Comparing antibody variants against a HigA2-like protein

The target is a bacterial HigA2-like helix-turn-helix protein: MTDLKISKGSANVFADLGFGPQESQNLLLRSQTMVALVQWFHASGLTQAVAAKTLGVTQPRLNQLLKGKIEIFSLDALVNMATSAGMRVGLSIRPQTSVKVRTAAPAKRAPNTKQGLRAAG

The starting binder is an antibody Fv: VH: QVQLVQSGAEVKKPGSSVKVSCKASGYTFTRYNIEWVRQAPGQGLEWMGIINPLLGITDYNQRFKGRVTITADESTSTAYMELSSLRSEDTAVYYCARTGGGYKGGLALWGQGTLVTVSS VL: DIVMTQTPLSLSVTPGQPASISCRSSQSLFDPGLPQSLHWYLQKPGQSPQLLIYEVSDRASGVPDRFSGSGSGTDFTLKISRVEAEDVGVYYCMQTREKTDTFGQGTKLEIK

Structure prediction before any mutation:
Amino acid sequence: MTDLKISKGSANVFADLGFGPQESQNLLLRSQTMVALVQWFHASGLTQAVAAKTLGVTQPRLNQLLKGKIEIFSLDALVNMATSAGMRVGLSIRPQTSVKVRTAAPAKRAPNTKQGLRAAG
Amino acid sequence: QVQLVQSGAEVKKPGSSVKVSCKASGYTFTRYNIEWVRQAPGQGLEWMGIINPLLGITDYNQRFKGRVTITADESTSTAYMELSSLRSEDTAVYYCARTGGGYKGGLALWGQGTLVTVSS
Amino acid sequence: DIVMTQTPLSLSVTPGQPASISCRSSQSLFDPGLPQSLHWYLQKPGQSPQLLIYEVSDRASGVPDRFSGSGSGTDFTLKISRVEAEDVGVYYCMQTREKTDTFGQGTKLEIK
């Protein structure tokens, strides 16, 4: 049984390892989805042939996923496989914090802030 | 320069274990999988297993029946292969190797090999 | 497991002459969603293996164009158009399609 552990660091471990911002976010999503599929397979008790049919892929394609060859899987492919396995895949997209140049009426403080400090960009 | 450098030769007794290291340099260790291949004296190549060093995903040649454990340490850019319950038939040169990049399946980069001798 | 069978197991060639090595798999390596996962290596005396050809026909970086690969399905061929002294060693084919990656038994190439 393969266990995956992601070390605590920033919200995106790939950025901590020096990947570029676009690559880091894509790789994070693909890796989370791939890990979930590998875990699903091991928990299922299915043969690779039966699991591949369930995922809508060939057995050789599943073999590459089970070897962790993330470079040959697009996010689209991984999401489609996860959906076929009965998983619900969600995506959360938020804007990055930036320095606000406008001085209109300030918003009320957000939860979890001690003070209304601003970061300079 | 891009390279994989393995630990030195070992002499082991039957029933013991060996752990071979493979230190990567010159590239981002977590971008590529590491594979292990062995070669008994005068014989061909035998695939042992693979690790994705970022995600920890592993897969093994079932002939080894759980005697092989492959691990990776991101902080030192080093992969390890441990073979337990050694037999005389495990006498071989053990190689680590890495693909060339992308989805190419060929092992483009090889370590220098580690001779493990199992003798009673 | 897919068994990879190489022929011949030994080959003696006059310098400058062509050489051809066959690799046959026990199951087809074709997959509609993947390149055919057949690779060739050379192990020169006393050295680690080196990649020559990947995905049937693509030459690895630095490999001379006198090396070429071809084939499909179960039958694959490595050709050397003009053998040179530096080509001496053992050639292996490898499949990475199925669960356990497997190598052919090797073809030893010698200069006559």

The site is mostly helical. The heavy chain covers a hydrophobic patch that includes target F14, L17, F19, M34 and V35. The light chain meets a more polar stretch around target P60, N63 and Q64, and both chains touch target K67. Numbering is sequential along each chain.

Every structure and effect here comes from comparing computational predictions, not from measurement. Each design is built from, and compared with, the best one so far, called the parent.

The first design combines heavy-chain I50D with light-chain K99E. The isoleucine rests on target K67, while the lysine touches target Q48 and makes a backbone hydrogen bond to K67. The pair greatly weakens predicted binding, and no reliable pose emerges. Lost packing may outweigh any attraction between the acids and target K67, though their effects cannot be separated.

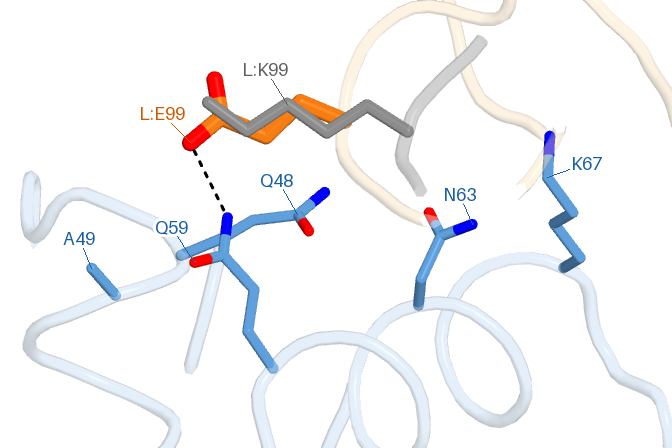
Light-chain K99E near target Q48, N63 and K67, with the old side chain gray, the new one orange and target residues blue. Each close-up shows one of several predicted models, with close polar atoms joined by dashes; the discussion ignores those that don't recur across predictions.

Heavy-chain R31H replaces an arginine that lies against target F19 and forms a salt bridge with target E23. The variant's predicted affinity falls sharply, and its placement is uncertain. Histidine is shorter and mostly neutral, so it probably cannot supply arginine's combination of reach and charge.

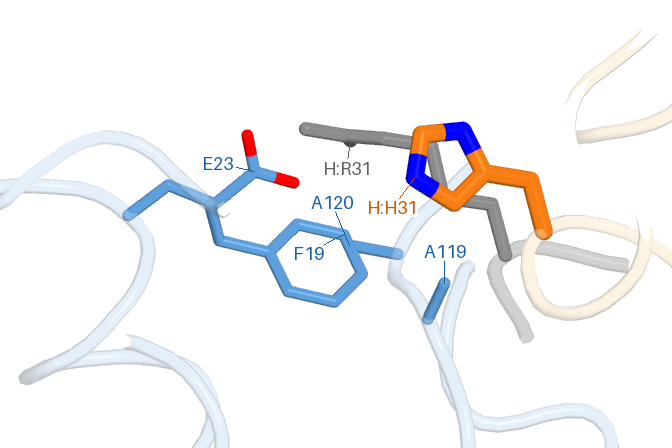
Heavy-chain R31H, shown with target F19 and E23.

Light-chain R97F changes a residue that touches target P60 and makes a backbone hydrogen bond to target N63. With this mutation, binding is expected to go up, and the design becomes the parent. Phenylalanine keeps both contacts and adds a backbone bond to target Q64. Light-chain E98 now touches target Q59 and P60, while light-chain D31 leaves that proline. An aromatic ring plausibly suits the proline's nonpolar face better than arginine does.

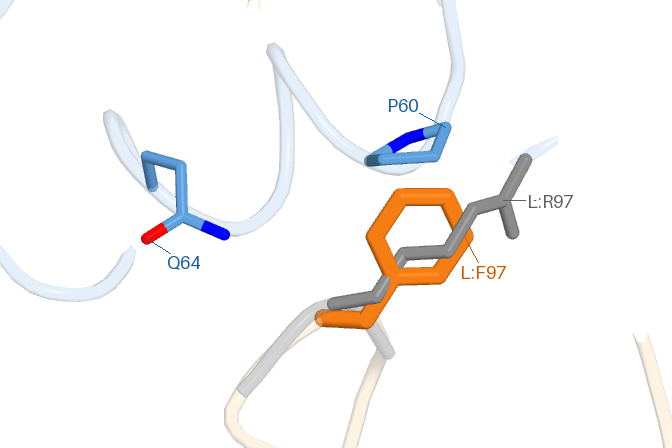
Light-chain R97F beside target P60 and Q64.

Light-chain E98G/K99R alters the next two positions. In the parent, the glutamate lies against target Q59 and P60, and the lysine makes backbone bonds to target N63 and K67. The modeled complex suggests tighter binding, so both mutations are carried forward. Each new residue makes a backbone bond to target K67, and the arginine also hydrogen-bonds to target Q48 and packs against Q48 and L66. Heavy-chain D59 loses its salt bridge to target K67. Glycine may let the loop settle while arginine extends its reach, but neither is tested alone.

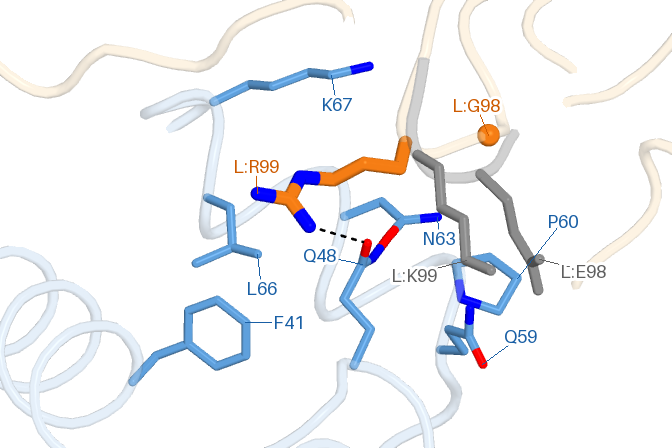
Light-chain E98G/K99R among target Q48, Q59, P60, N63, L66 and K67.

Next, heavy-chain T28W joins light-chain L34R/G98L. The threonine grazes target L17, the leucine contacts target P60, R61, Q64 and I72, and the glycine makes its backbone bond to target K67. Together the mutations severely weaken predicted binding. There is no dependable pose to inspect, but repulsion from target R61 or crowding where glycine stood could contribute.

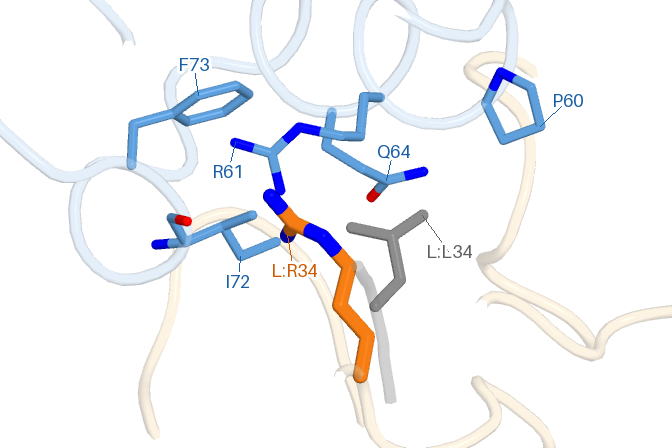
Light-chain L34R laid onto the parent's pose, near target P60, R61, Q64 and I72.

Another design pairs heavy-chain R31M/D59R with light-chain T96Y. The original arginine touches target F19 and bonds to the backbone of target L17, the aspartate touches target K67, and the threonine makes a backbone bond to target Q64. Computed affinity drops steeply, leaving no trustworthy pose. A positive charge beside target K67 is one possible cause, and losing heavy-chain R31 is another.

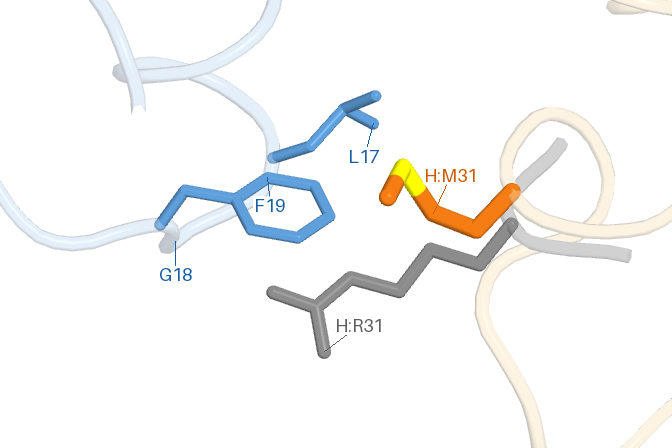
Heavy-chain R31M laid onto the parent's pose, near target L17, G18 and F19.

Light-chain R99L removes the arginine that hydrogen-bonds to target Q48 and reaches target L66. If it is applied, binding is predicted to go down. Leucine still touches target Q48 and keeps the backbone bond to K67, but the pose shifts and heavy-chain Y103 loses its packing against target I70. The missing hydrogen bond to Q48 suggests that a long polar side chain serves better here.

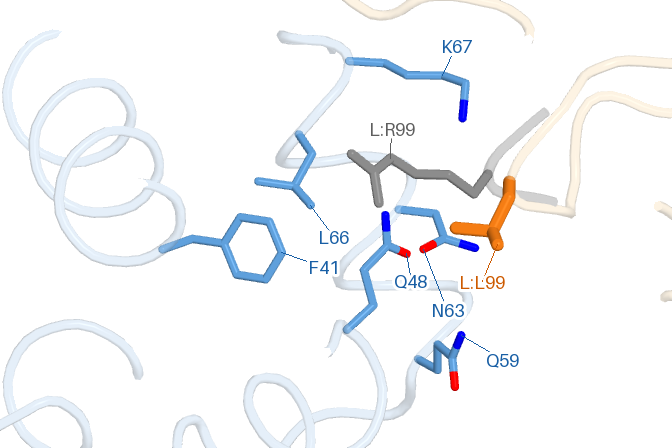
Light-chain R99L with target Q48, N63, L66 and K67.

Heavy-chain P53H/I57L changes a proline with no lasting target contact and an isoleucine that sits against target M34, K67 and G68. The model points to much looser binding than the parent's. The binder shifts, the leucine meets target V38 instead, and heavy-chain N33 and W47 lose contacts with target K67. The proline may help shape CDR-H2, or isoleucine's branching may fit better.

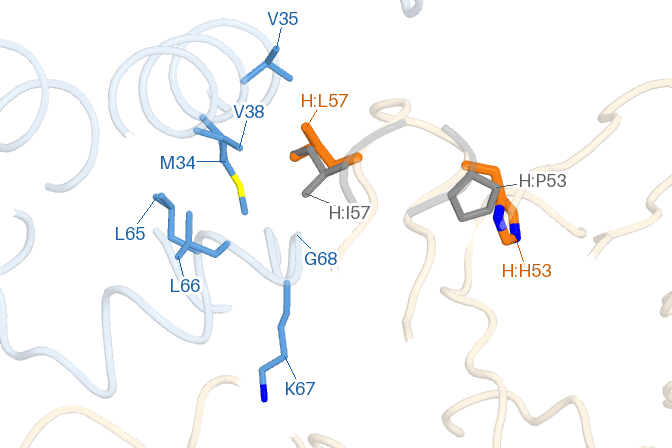
Heavy-chain P53H/I57L near target M34, V35, V38, K67 and G68.

Light-chain D101Y replaces an aspartate that forms a salt bridge with target K67. This single mutation greatly weakens computed binding, and no convincing pose remains. The charge pair is probably important, although tyrosine's bulk could also be to blame.

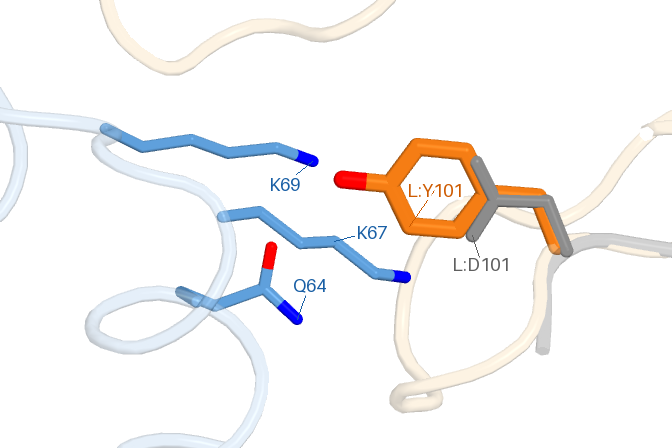
Light-chain D101Y laid onto the parent's pose, beside target Q64, K67 and K69.

Light-chain F97R restores the starting residue where phenylalanine touches target P60 and makes backbone bonds to target N63 and Q64. The variant's predicted affinity decreases. Arginine keeps the P60 and N63 contacts but loses the Q64 bond, and light-chain G33 and L34 give up contacts too. The ring may therefore help position neighboring CDR-L1 as well as its own loop.

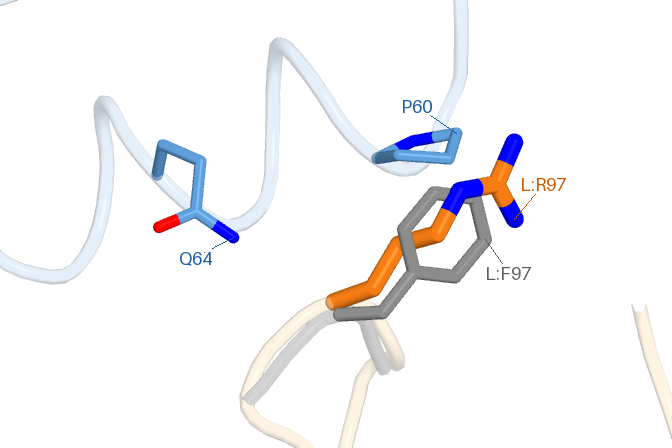
Light-chain F97R beside target P60 and Q64.

The same light-chain F97R is next combined with heavy-chain L54K, which replaces a leucine nestled against target V13, F14 and L17. With both applied, binding is expected to fall a long way, and the binder cannot be placed reliably. Since the reversion alone costs less, putting a charge against this hydrophobic patch likely adds to the damage.

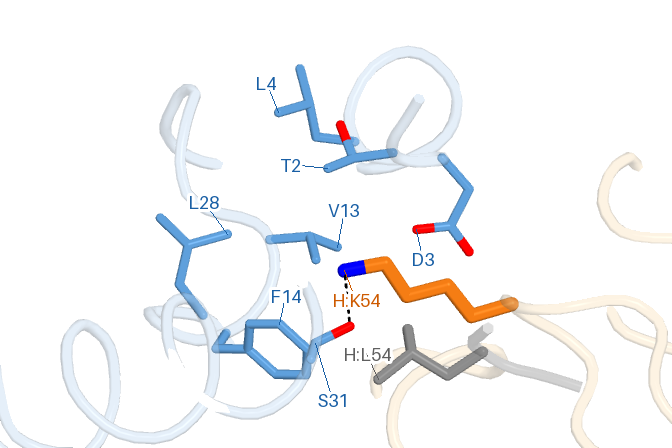
Heavy-chain L54K, shown with target V13, F14, L28 and S31.

Heavy-chain L54R/L55I/I57L alters CDR-H2 residues that touch, in order, target V13, F14 and L17; S31 and V35; and M34, K67 and G68. The modeled complex indicates looser binding. In a shifted pose, the arginine meets target L27, the isoleucine M34 and V35, and the leucine V38 and G68. Arginine's departure from the patch fits a nonpolar preference at heavy-chain position 54, though the other mutations may share responsibility.

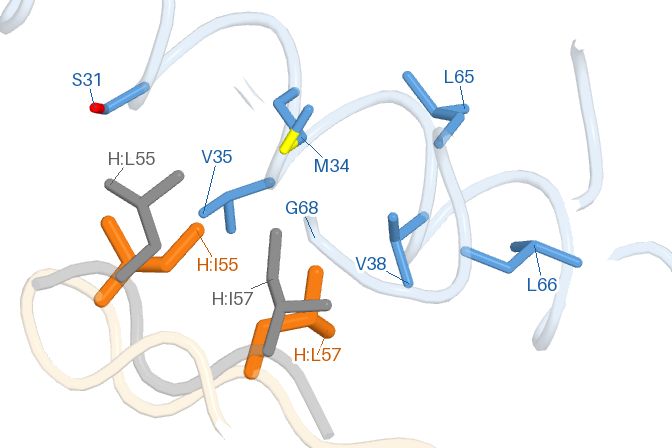
Heavy-chain L55I/I57L near target S31, M34, V35 and V38, with the parent laid onto the new pose.

Heavy-chain D59Y/Y103W comes with light-chain T96E. The aspartate touches target K67, the original tyrosine contacts target I70 and E71, and the threonine makes a backbone bond to target Q64. The combination improves predicted binding and becomes the parent. As the pose shifts, heavy-chain W103 reaches target F14, L17 and F19 as well as I70 and E71. Heavy-chain Y59 hydrogen-bonds to target Q48 and lies against L66 and K67, while light-chain E96 forms a salt bridge with target K69. Broader hydrophobic coverage and the new polar contacts could each help.

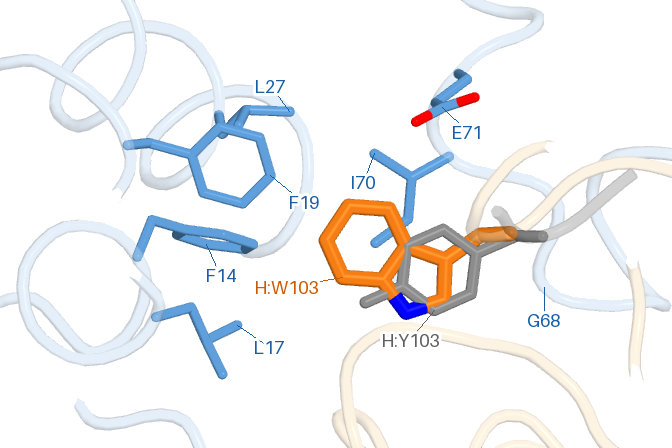
Heavy-chain Y103W among target F14, L17, F19, I70 and E71.

Heavy-chain Y59D/G101R is tried with light-chain S37G. The tyrosine contacts target Q48, L66 and K67, the heavy-chain glycine only brushes target E71, and the serine has no consistent contact. Predicted affinity is roughly maintained, and the parent stays. The aspartate forms a salt bridge with target K67, while the other two positions remain peripheral. That bridge may offset the lost tyrosine contacts, hinting that heavy-chain position 59 accepts either residue.

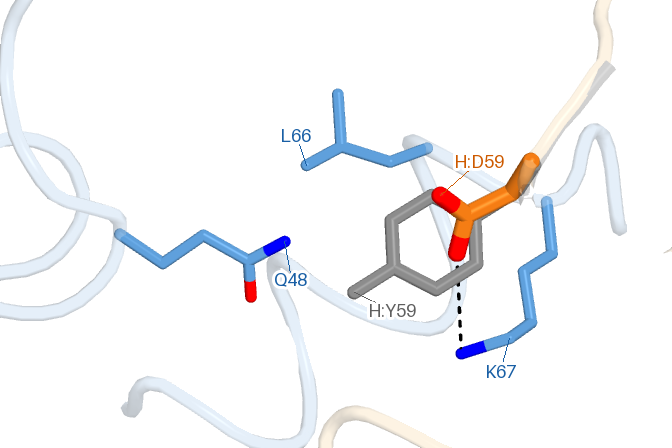
Heavy-chain Y59D beside target Q48, L66 and K67.

Heavy-chain T28H/R31W/G101D replaces a threonine and a glycine that skim target L17 and E71, respectively, and the arginine that touches target F19 and now pairs with E71. With these mutations, binding is predicted to go far down. Tryptophan keeps the F19 contact without the salt bridge, and the other new residues find no steady partner. The pose moves, and heavy-chain W103 loses target F14 and F19. Removing a positive charge and adding a negative one near target E71 may both hurt.

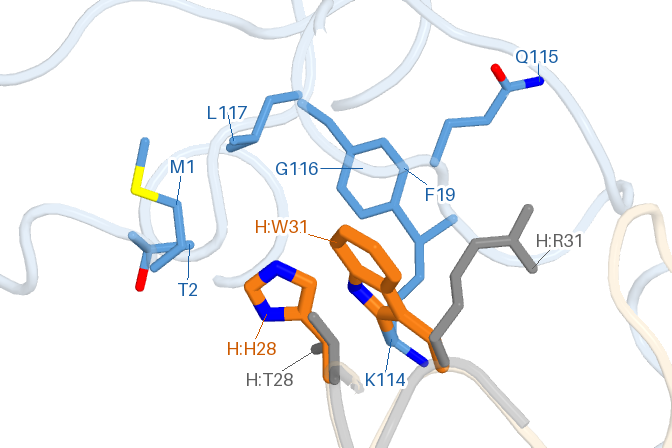
Heavy-chain T28H/R31W with target F19 and residues near the target's two ends, with the parent laid onto the new pose.

The best design carries heavy-chain D59Y/Y103W and light-chain T96E/R97F/E98G/K99R. Its interface is modeled with confidence, and it is predicted to bind far better than the start: VH: QVQLVQSGAEVKKPGSSVKVSCKASGYTFTRYNIEWVRQAPGQGLEWMGIINPLLGITYYNQRFKGRVTITADESTSTAYMELSSLRSEDTAVYYCARTGGGWKGGLALWGQGTLVTVSS VL: DIVMTQTPLSLSVTPGQPASISCRSSQSLFDPGLPQSLHWYLQKPGQSPQLLIYEVSDRASGVPDRFSGSGSGTDFTLKISRVEAEDVGVYYCMQEFGRTDTFGQGTKLEIK

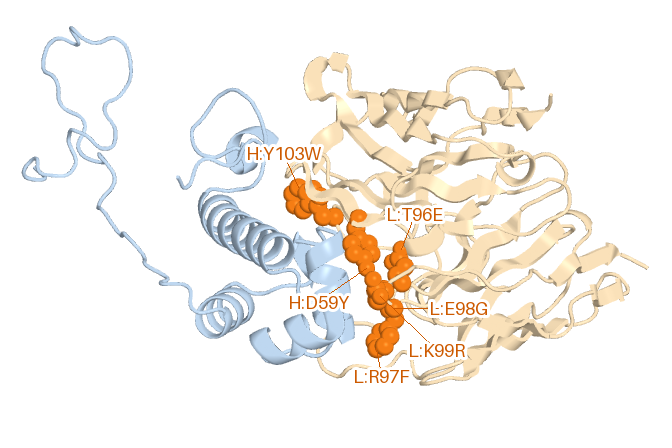
The final complex, with the target pale blue, the binder pale orange and side chains that differ from the start as orange spheres.

The predictions favor a binder that covers the target's hydrophobic patch while meeting the polar groups around target K67. On the heavy chain, this means keeping aliphatic L54, L55 and I57 against target F14, V35 and M34, and keeping the long, positive R31 beside target F19. A large aromatic at heavy-chain 103 appears to suit the patch, though it is never tested alone, and heavy-chain 59 seems to take tyrosine or aspartate.

On the light chain, single mutations support an aromatic F97 against target P60, R99 reaching target Q48, and an acidic D101 paired with target K67. Flexible light-chain G98 and acidic E96, which pairs with target K69, are favored only as parts of combinations. The predictions argue against positive charge at heavy-chain 54, against giving up the charged side chains at heavy-chain 31 or light-chain 99 and 101, and against changes that pull CDR-H2 from its hydrophobic contacts.